Q: What is the target, and where does the binder sit?

A: It is an RlpA-like double-psi beta-barrel domain protein from Agaricales fungi, possibly just one domain of it. The binder, a nanobody, is modelled against a patch of strands and loops. All structures and outcomes here come from prediction, not measurement.

Q: Here is the target: MPLSFSQEFSATWYTPNGGLGACGAPLQNIEHVVALSSDQYAEGSSCGRRVRVDYKENFVVATVGDLCPGCGPNGLDLTSSAFEKLASLDDGRILVAWHYE

And here is the starting nanobody, numbered sequentially along its chain: QVQLQESGGGLVQPGGSLRLSCAASGSTFGILVVGWYRQAPGKQRELVAAISSGGITYYADSVKGRFTISRDNAKNTVYLQMNSLKPEDTAVYYCTAHLSAHPPPYWGQGTQVTVSS

Step one puts phenylalanine in place of both Tyr58 and Leu99. The claim is that this binds better. Agree or disagree?

A: Disagree; it is predicted to bind far worse. The binder's Tyr58, in CDR2, rested on the target's Pro26, and Leu99, in CDR3, on the target's Leu67 and Pro69. The variant cannot be placed reliably, so either the lost hydroxyl or the added bulk could be responsible.

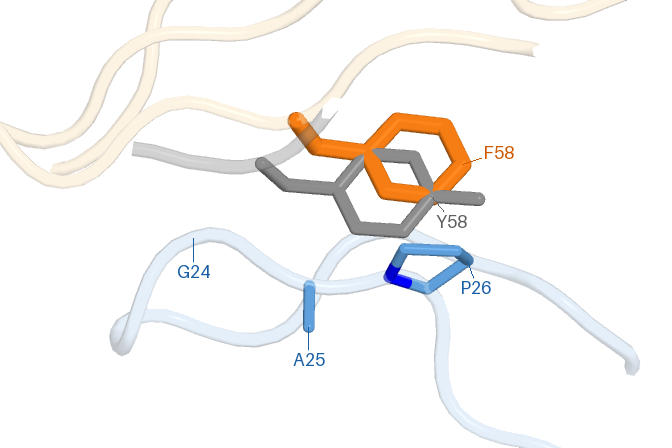
Phenylalanine in place of Tyr58 near the target's Pro26, with the old side chain gray, the new one orange and target residues blue. Only one of the repeated predictions is pictured each time, with dashes for its possible hydrogen bonds; the discussion ignores those that don't recur across predictions.

Q: How should glutamate in place of Val34, glycine in place of Ser52, proline in place of Tyr58 and alanine in place of Leu99 rank?

A: Far below the starting design, by prediction. Pro58 still meets the target's Pro26, but Gly52 only grazes its Cys23, Ala99 its Leu67, and Glu34, like the valine, its Leu20. Despite new contacts elsewhere, the binder's His102 loses a hydrogen bond and Ile56 leaves the target's Cys47. Smaller side chains may loosen the fit.

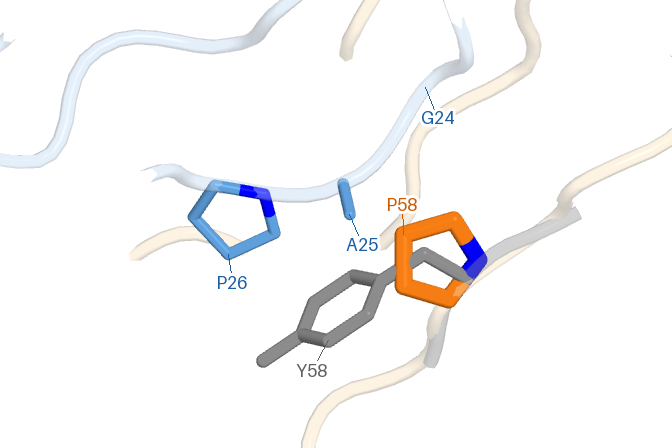
Proline in place of Tyr58, with the target's Gly24, Ala25 and Pro26.

Q: Would ordering aspartate in place of Ala50, serine in place of Tyr58, tyrosine in place of Leu99 and threonine in place of Ser100 give me a better binder?

A: No, a far worse one is expected, with no dependable placement. Ala50 lay against the target's Leu20, an unpromising neighbour for a charge, and Ser100 hydrogen-bonded to the backbone of its Leu67.

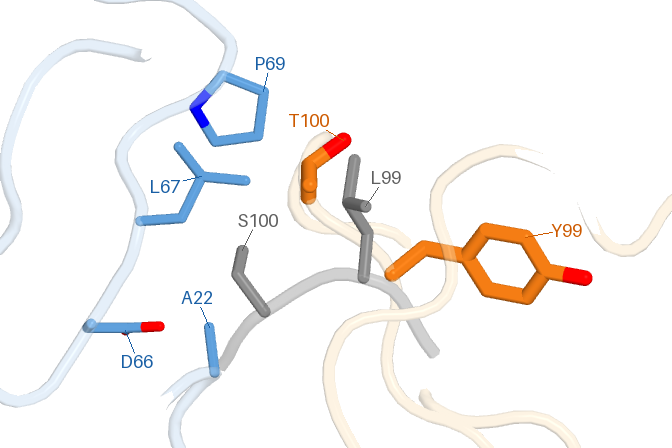
Threonine in place of Ser100 and tyrosine in place of Leu99, overlaid on the earlier pose near the target's Leu67 and Pro69.

Q: Does phenylalanine in place of Val34, with leucine in place of both Tyr58 and His98 and asparagine in place of Ser100, make the association less stable?

A: Yes, far less stable in the model, and its geometry is uncertain. The replaced residues touched the target's Leu20, Pro26 and Leu67, so several contacts are at risk together.

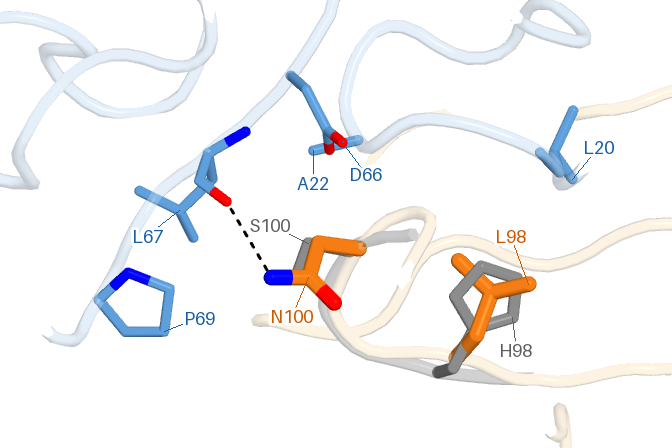
Asparagine in place of Ser100 and leucine in place of His98, near the target's Leu20 and Leu67.

Q: Should valine in place of Ala50, arginine in place of Tyr58, alanine in place of Ser100 and glycine in place of Ala101 bind worse?

A: Yes, far worse, the prediction says, without settling on an arrangement. Ala101's backbone hydrogen-bonded to the target's Leu20 and Asp66. Glycine may make that loop too flexible, while alanine lacks Ser100's hydroxyl.

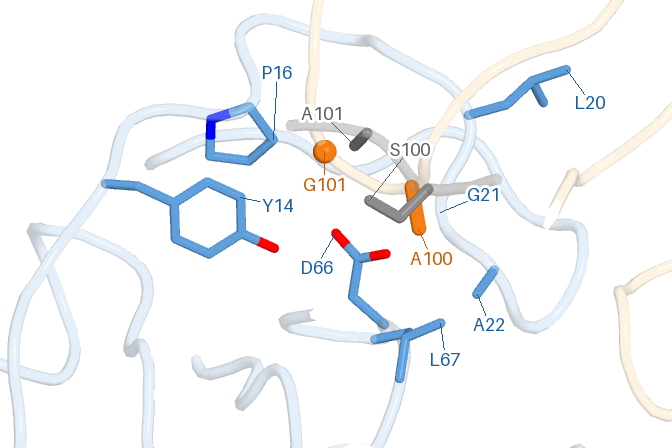
Glycine in place of Ala101 and alanine in place of Ser100, near the target's Leu20, Asp66 and Leu67.

Q: Does serine in place of Gly35, isoleucine in place of Ser52, phenylalanine in place of Tyr58 and asparagine in place of Ser100 bind more tightly or more loosely?

A: Far more loosely, as computed. Gly35, Ser52 and Ser100 sat near the target's Leu20, Cys23 and Leu67, respectively. Enlarging them may cause crowding, though the modelled complex is too uncertain to tell.

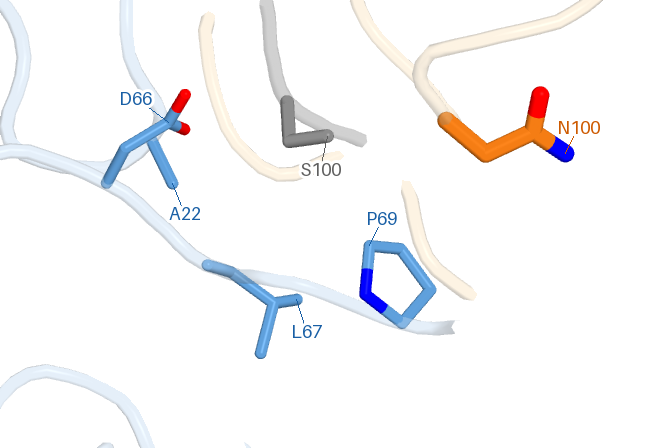
Asparagine in place of Ser100, overlaid on the earlier pose near the target's Asp66 and Leu67.

Q: The claim is that arginine in place of both Leu99 and His102 binds better. Agree or disagree?

A: Agree; it is predicted to bind better and becomes the best design so far. His102 touched the target's Tyr14 and Cys68 and hydrogen-bonded to Leu67 and Asp77. Arg102 keeps Tyr14, hydrogen-bonds to Trp13's backbone and forms a salt bridge with Asp77. Arg99 keeps the target's Leu67 but loses Pro69. The charge pairing plausibly helps, but neither mutation is tested alone.

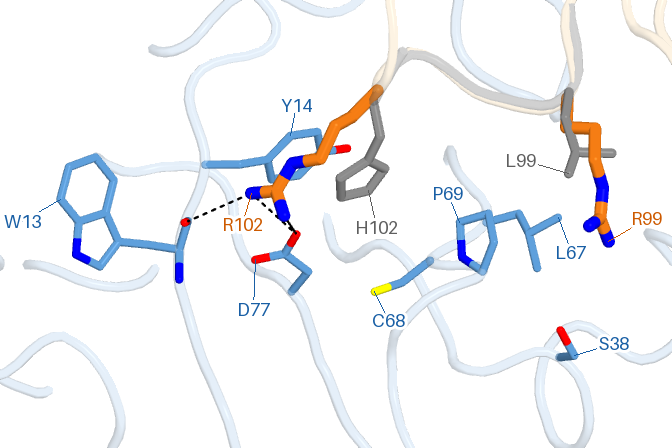
Arginine in place of His102 and Leu99, near the target's Trp13, Tyr14, Leu67 and Asp77.

Q: Building on that, how should alanine in place of Ser52, tryptophan in place of Tyr58, isoleucine in place of Ser100 and asparagine in place of Ala101 rank?

A: Far below it, by prediction, with no trustworthy position on the target. Ala101 fitted against the target's Gly19 while making its backbone hydrogen bonds, so asparagine may lack room. Isoleucine also removes Ser100's hydroxyl.

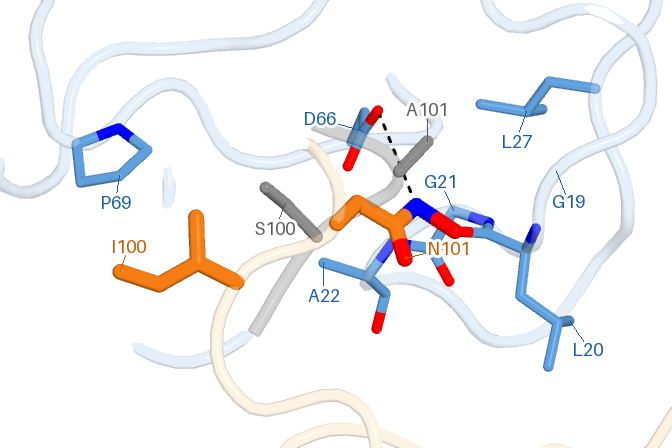
Asparagine in place of Ala101 and isoleucine in place of Ser100, near the target's Gly19, Leu20 and Asp66.

Q: Would ordering methionine in place of Tyr58 and lysine in place of Ala101 give me a better binder?

A: No, a far worse one is expected, and its placement is unresolved. Lysine might seem suited to the target's Asp66, but Ala101 bonded to it through the backbone. Methionine also removes the ring against the target's Pro26.

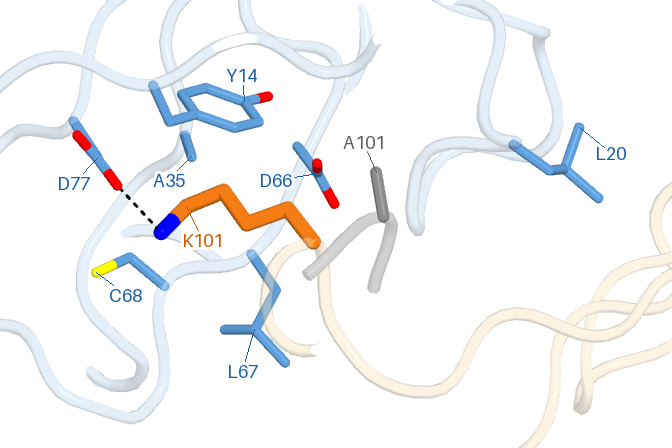
Lysine in place of Ala101, near the target's Leu20, Asp66 and Asp77.

Q: Do isoleucine in place of Val33 and tyrosine in place of Arg102 make the association less stable?

A: Yes, far less stable in the model. In CDR1, Ile33 adds the target's Gly21 to valine's contacts with Leu20 and Ala22. Tyr102 touches more target residues than arginine did, but trades the Asp77 salt bridge for a hydrogen bond and loses Trp13. The binder's His98 also loses its hydrogen bond to the target's Leu20. Broader contact apparently cannot make up for these polar losses.

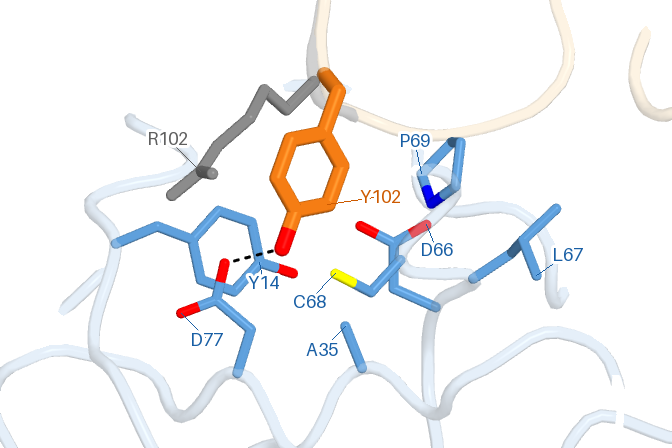
Tyrosine in place of Arg102, near the target's Tyr14, Pro69 and Asp77.

Q: Should tyrosine in place of Val33, threonine in place of Ile56, isoleucine in place of Tyr58 and phenylalanine in place of Arg99 bind worse?

A: Yes, far worse by prediction, with no clear binding arrangement. Rings may crowd the target's Leu20 and Leu67, and threonine offers its Cys47 less nonpolar surface than Ile56 did.

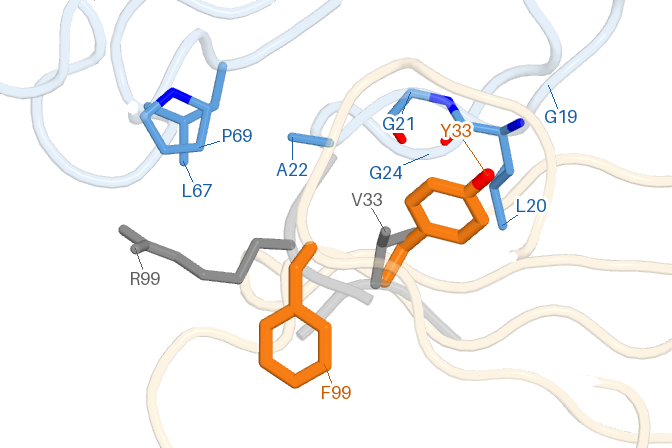
Tyrosine in place of Val33 and phenylalanine in place of Arg99, overlaid on the earlier pose near the target's Leu20, Ala22 and Leu67.

Q: Does histidine in place of Ser52, leucine in place of Ile56, arginine in place of Tyr58 and aspartate in place of Ser100 bind more tightly or more loosely?

A: Far more loosely, as computed. His52 gains hydrogen bonds to the target's Ala22 and Tyr41, but Leu56 loses Cys47 and Arg58 shifts from Pro26 to Ala25. Asp100 gives up serine's hydrogen bond and sits near the target's Asp66, where like charges probably repel.

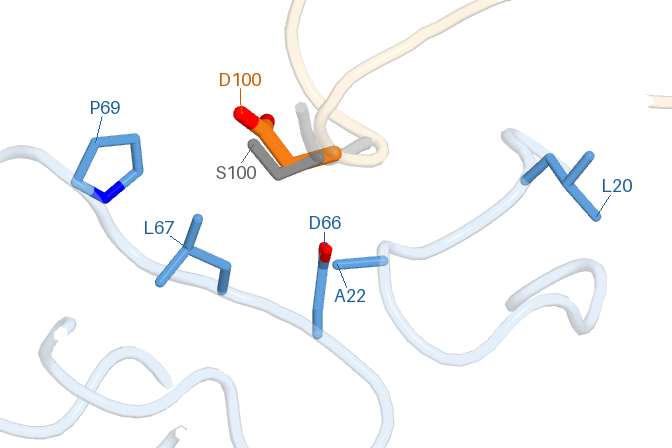
Aspartate in place of Ser100, near the target's Asp66 and Leu67.

Q: The claim is that serine in place of Gly30, leucine in place of both Gly54 and Ile56, and glycine in place of His98 binds better. Agree or disagree?

A: Agree; it is predicted to bind better, and is now the best design so far. Leu54 reaches the target's Glu43 and Gly44, where glycine made no lasting contact, and Leu56 keeps Cys47. Position 30 stays off the interface, and Gly98 gives up histidine's hold on the target's Leu20. The wider CDR2 contact is a plausible but unisolated cause.

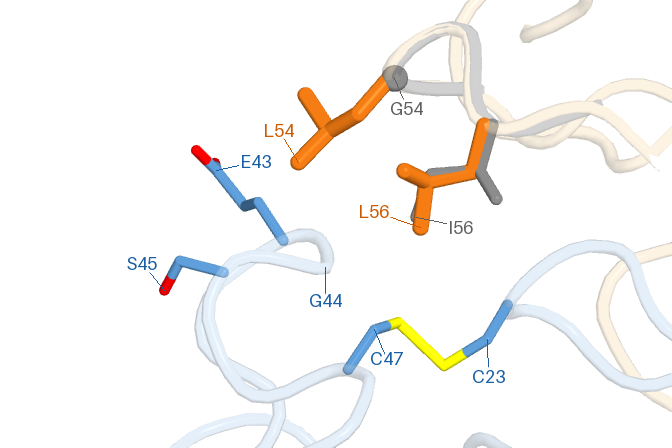
Leucine in place of Ile56 and Gly54, near the target's Glu43, Gly44 and Cys47.

Q: Against that design, how should leucine in place of Ala50 and lysine in place of Leu54 rank?

A: Far below it, by prediction, and the model cannot seat it convincingly. Leucine may be too large beside the target's Leu20, and any attraction between lysine and the target's Glu43 fails to rescue the pair.

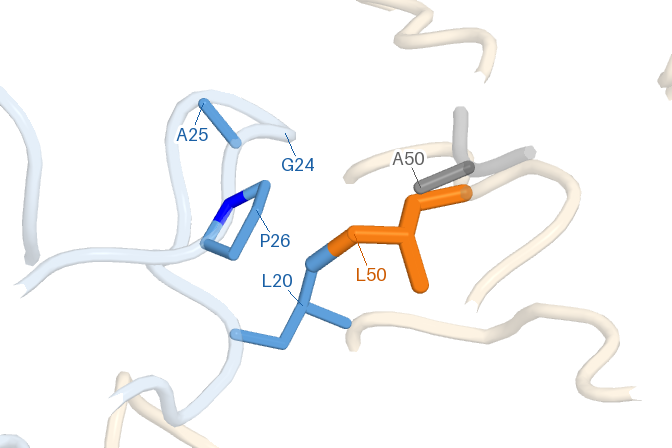
Leucine in place of Ala50, near the target's Leu20 and Pro26.

Q: Would ordering tyrosine in place of Ser53, glutamate in place of Leu54, phenylalanine in place of Ala101 and glycine in place of Arg102 give me a better binder?

A: No, a far worse one is expected, with no reliable orientation. Ser53 and Leu54 lay by the target's Glu43, which could repel glutamate. Phenylalanine may crowd the target's Gly19, and glycine has no side chain to offer its Tyr14.

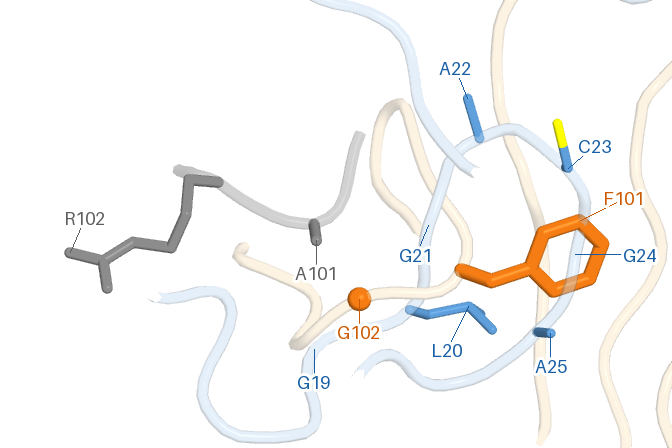
Phenylalanine in place of Ala101 and glycine in place of Arg102, overlaid on the earlier pose near the target's Gly19 and Leu20.

Q: Do arginine in place of Val33 and alanine in place of Arg99 make the association less stable?

A: Yes, less stable in the model. Arg33 keeps the target's Leu20 and Ala22 and adds a hydrogen bond to Leu20's backbone. However, Ala99 only brushes the target's Leu67 and loses Pro69, both of which arginine covered in the best design so far. That loss may outweigh the gain.

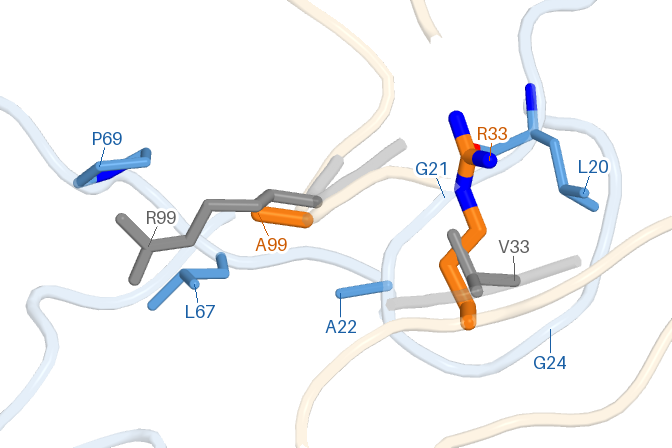
Arginine in place of Val33 and alanine in place of Arg99, near the target's Leu20, Leu67 and Pro69.

Q: Should lysine in place of Ser52 and isoleucine in place of Leu56 bind worse?

A: Yes, far worse by prediction, with the placement left in doubt. Isoleucine met the target's Cys47 in earlier designs, so suspicion falls on the long, charged lysine beside its Cys23.

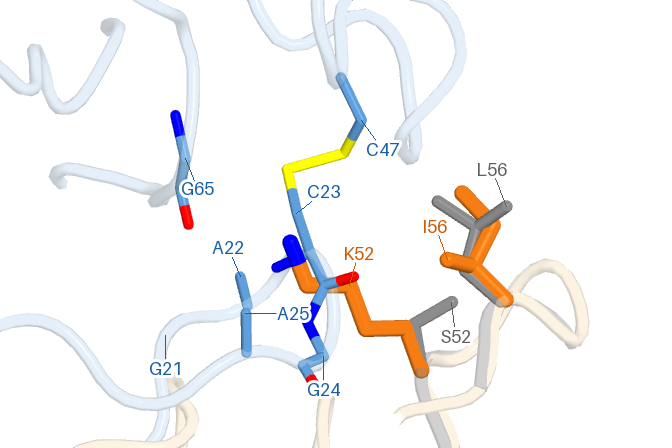
Lysine in place of Ser52 and isoleucine in place of Leu56, overlaid on the earlier pose near the target's Cys23 and Cys47.

Q: Which design is best overall?

A: The one carrying Ser30, Leu54, Leu56, Gly98, Arg99 and Arg102. It is predicted to bind far better than the start, with a confidently modelled interface: QVQLQESGGGLVQPGGSLRLSCAASGSTFSILVVGWYRQAPGKQRELVAAISSLGLTYYADSVKGRFTISRDNAKNTVYLQMNSLKPEDTAVYYCTAGRSARPPPYWGQGTQVTVSS

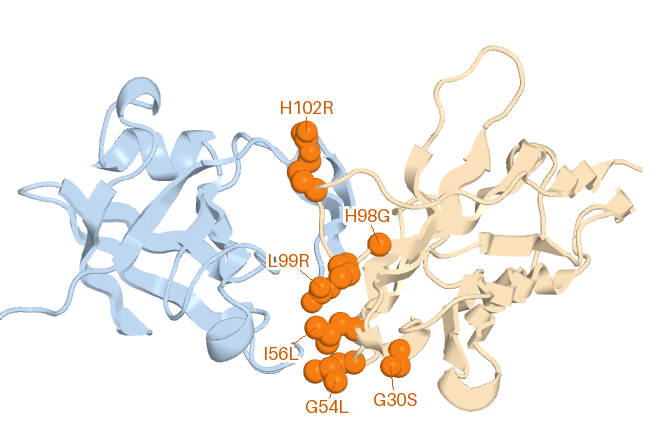
The final complex, with the target pale blue, the binder pale orange and side chains that differ from the start as orange spheres.

Q: What does this target want from a binder?

A: The predictions favor compact binder residues around the target's Gly19 to Cys23: Val33, Ala50, Ser52 and Ala101, whose backbone bonds to the target's Leu20 and Asp66. They favor leucines at binder positions 54 and 56 against the target's Glu43, Gly44 and Cys47, and Tyr58 with framework Leu47 against its Pro26. In CDR3, they favor Arg99 and small Ser100 at the target's Leu67, and Arg102 at its Tyr14, although the Asp77 salt bridge does not persist in the final model.

They disfavor bulk at the compact positions, negative charge near the target's Asp66 or Glu43, shrinking binder position 99, and replacing Tyr58. Because mutations always come in groups, each of these preferences remains an inference.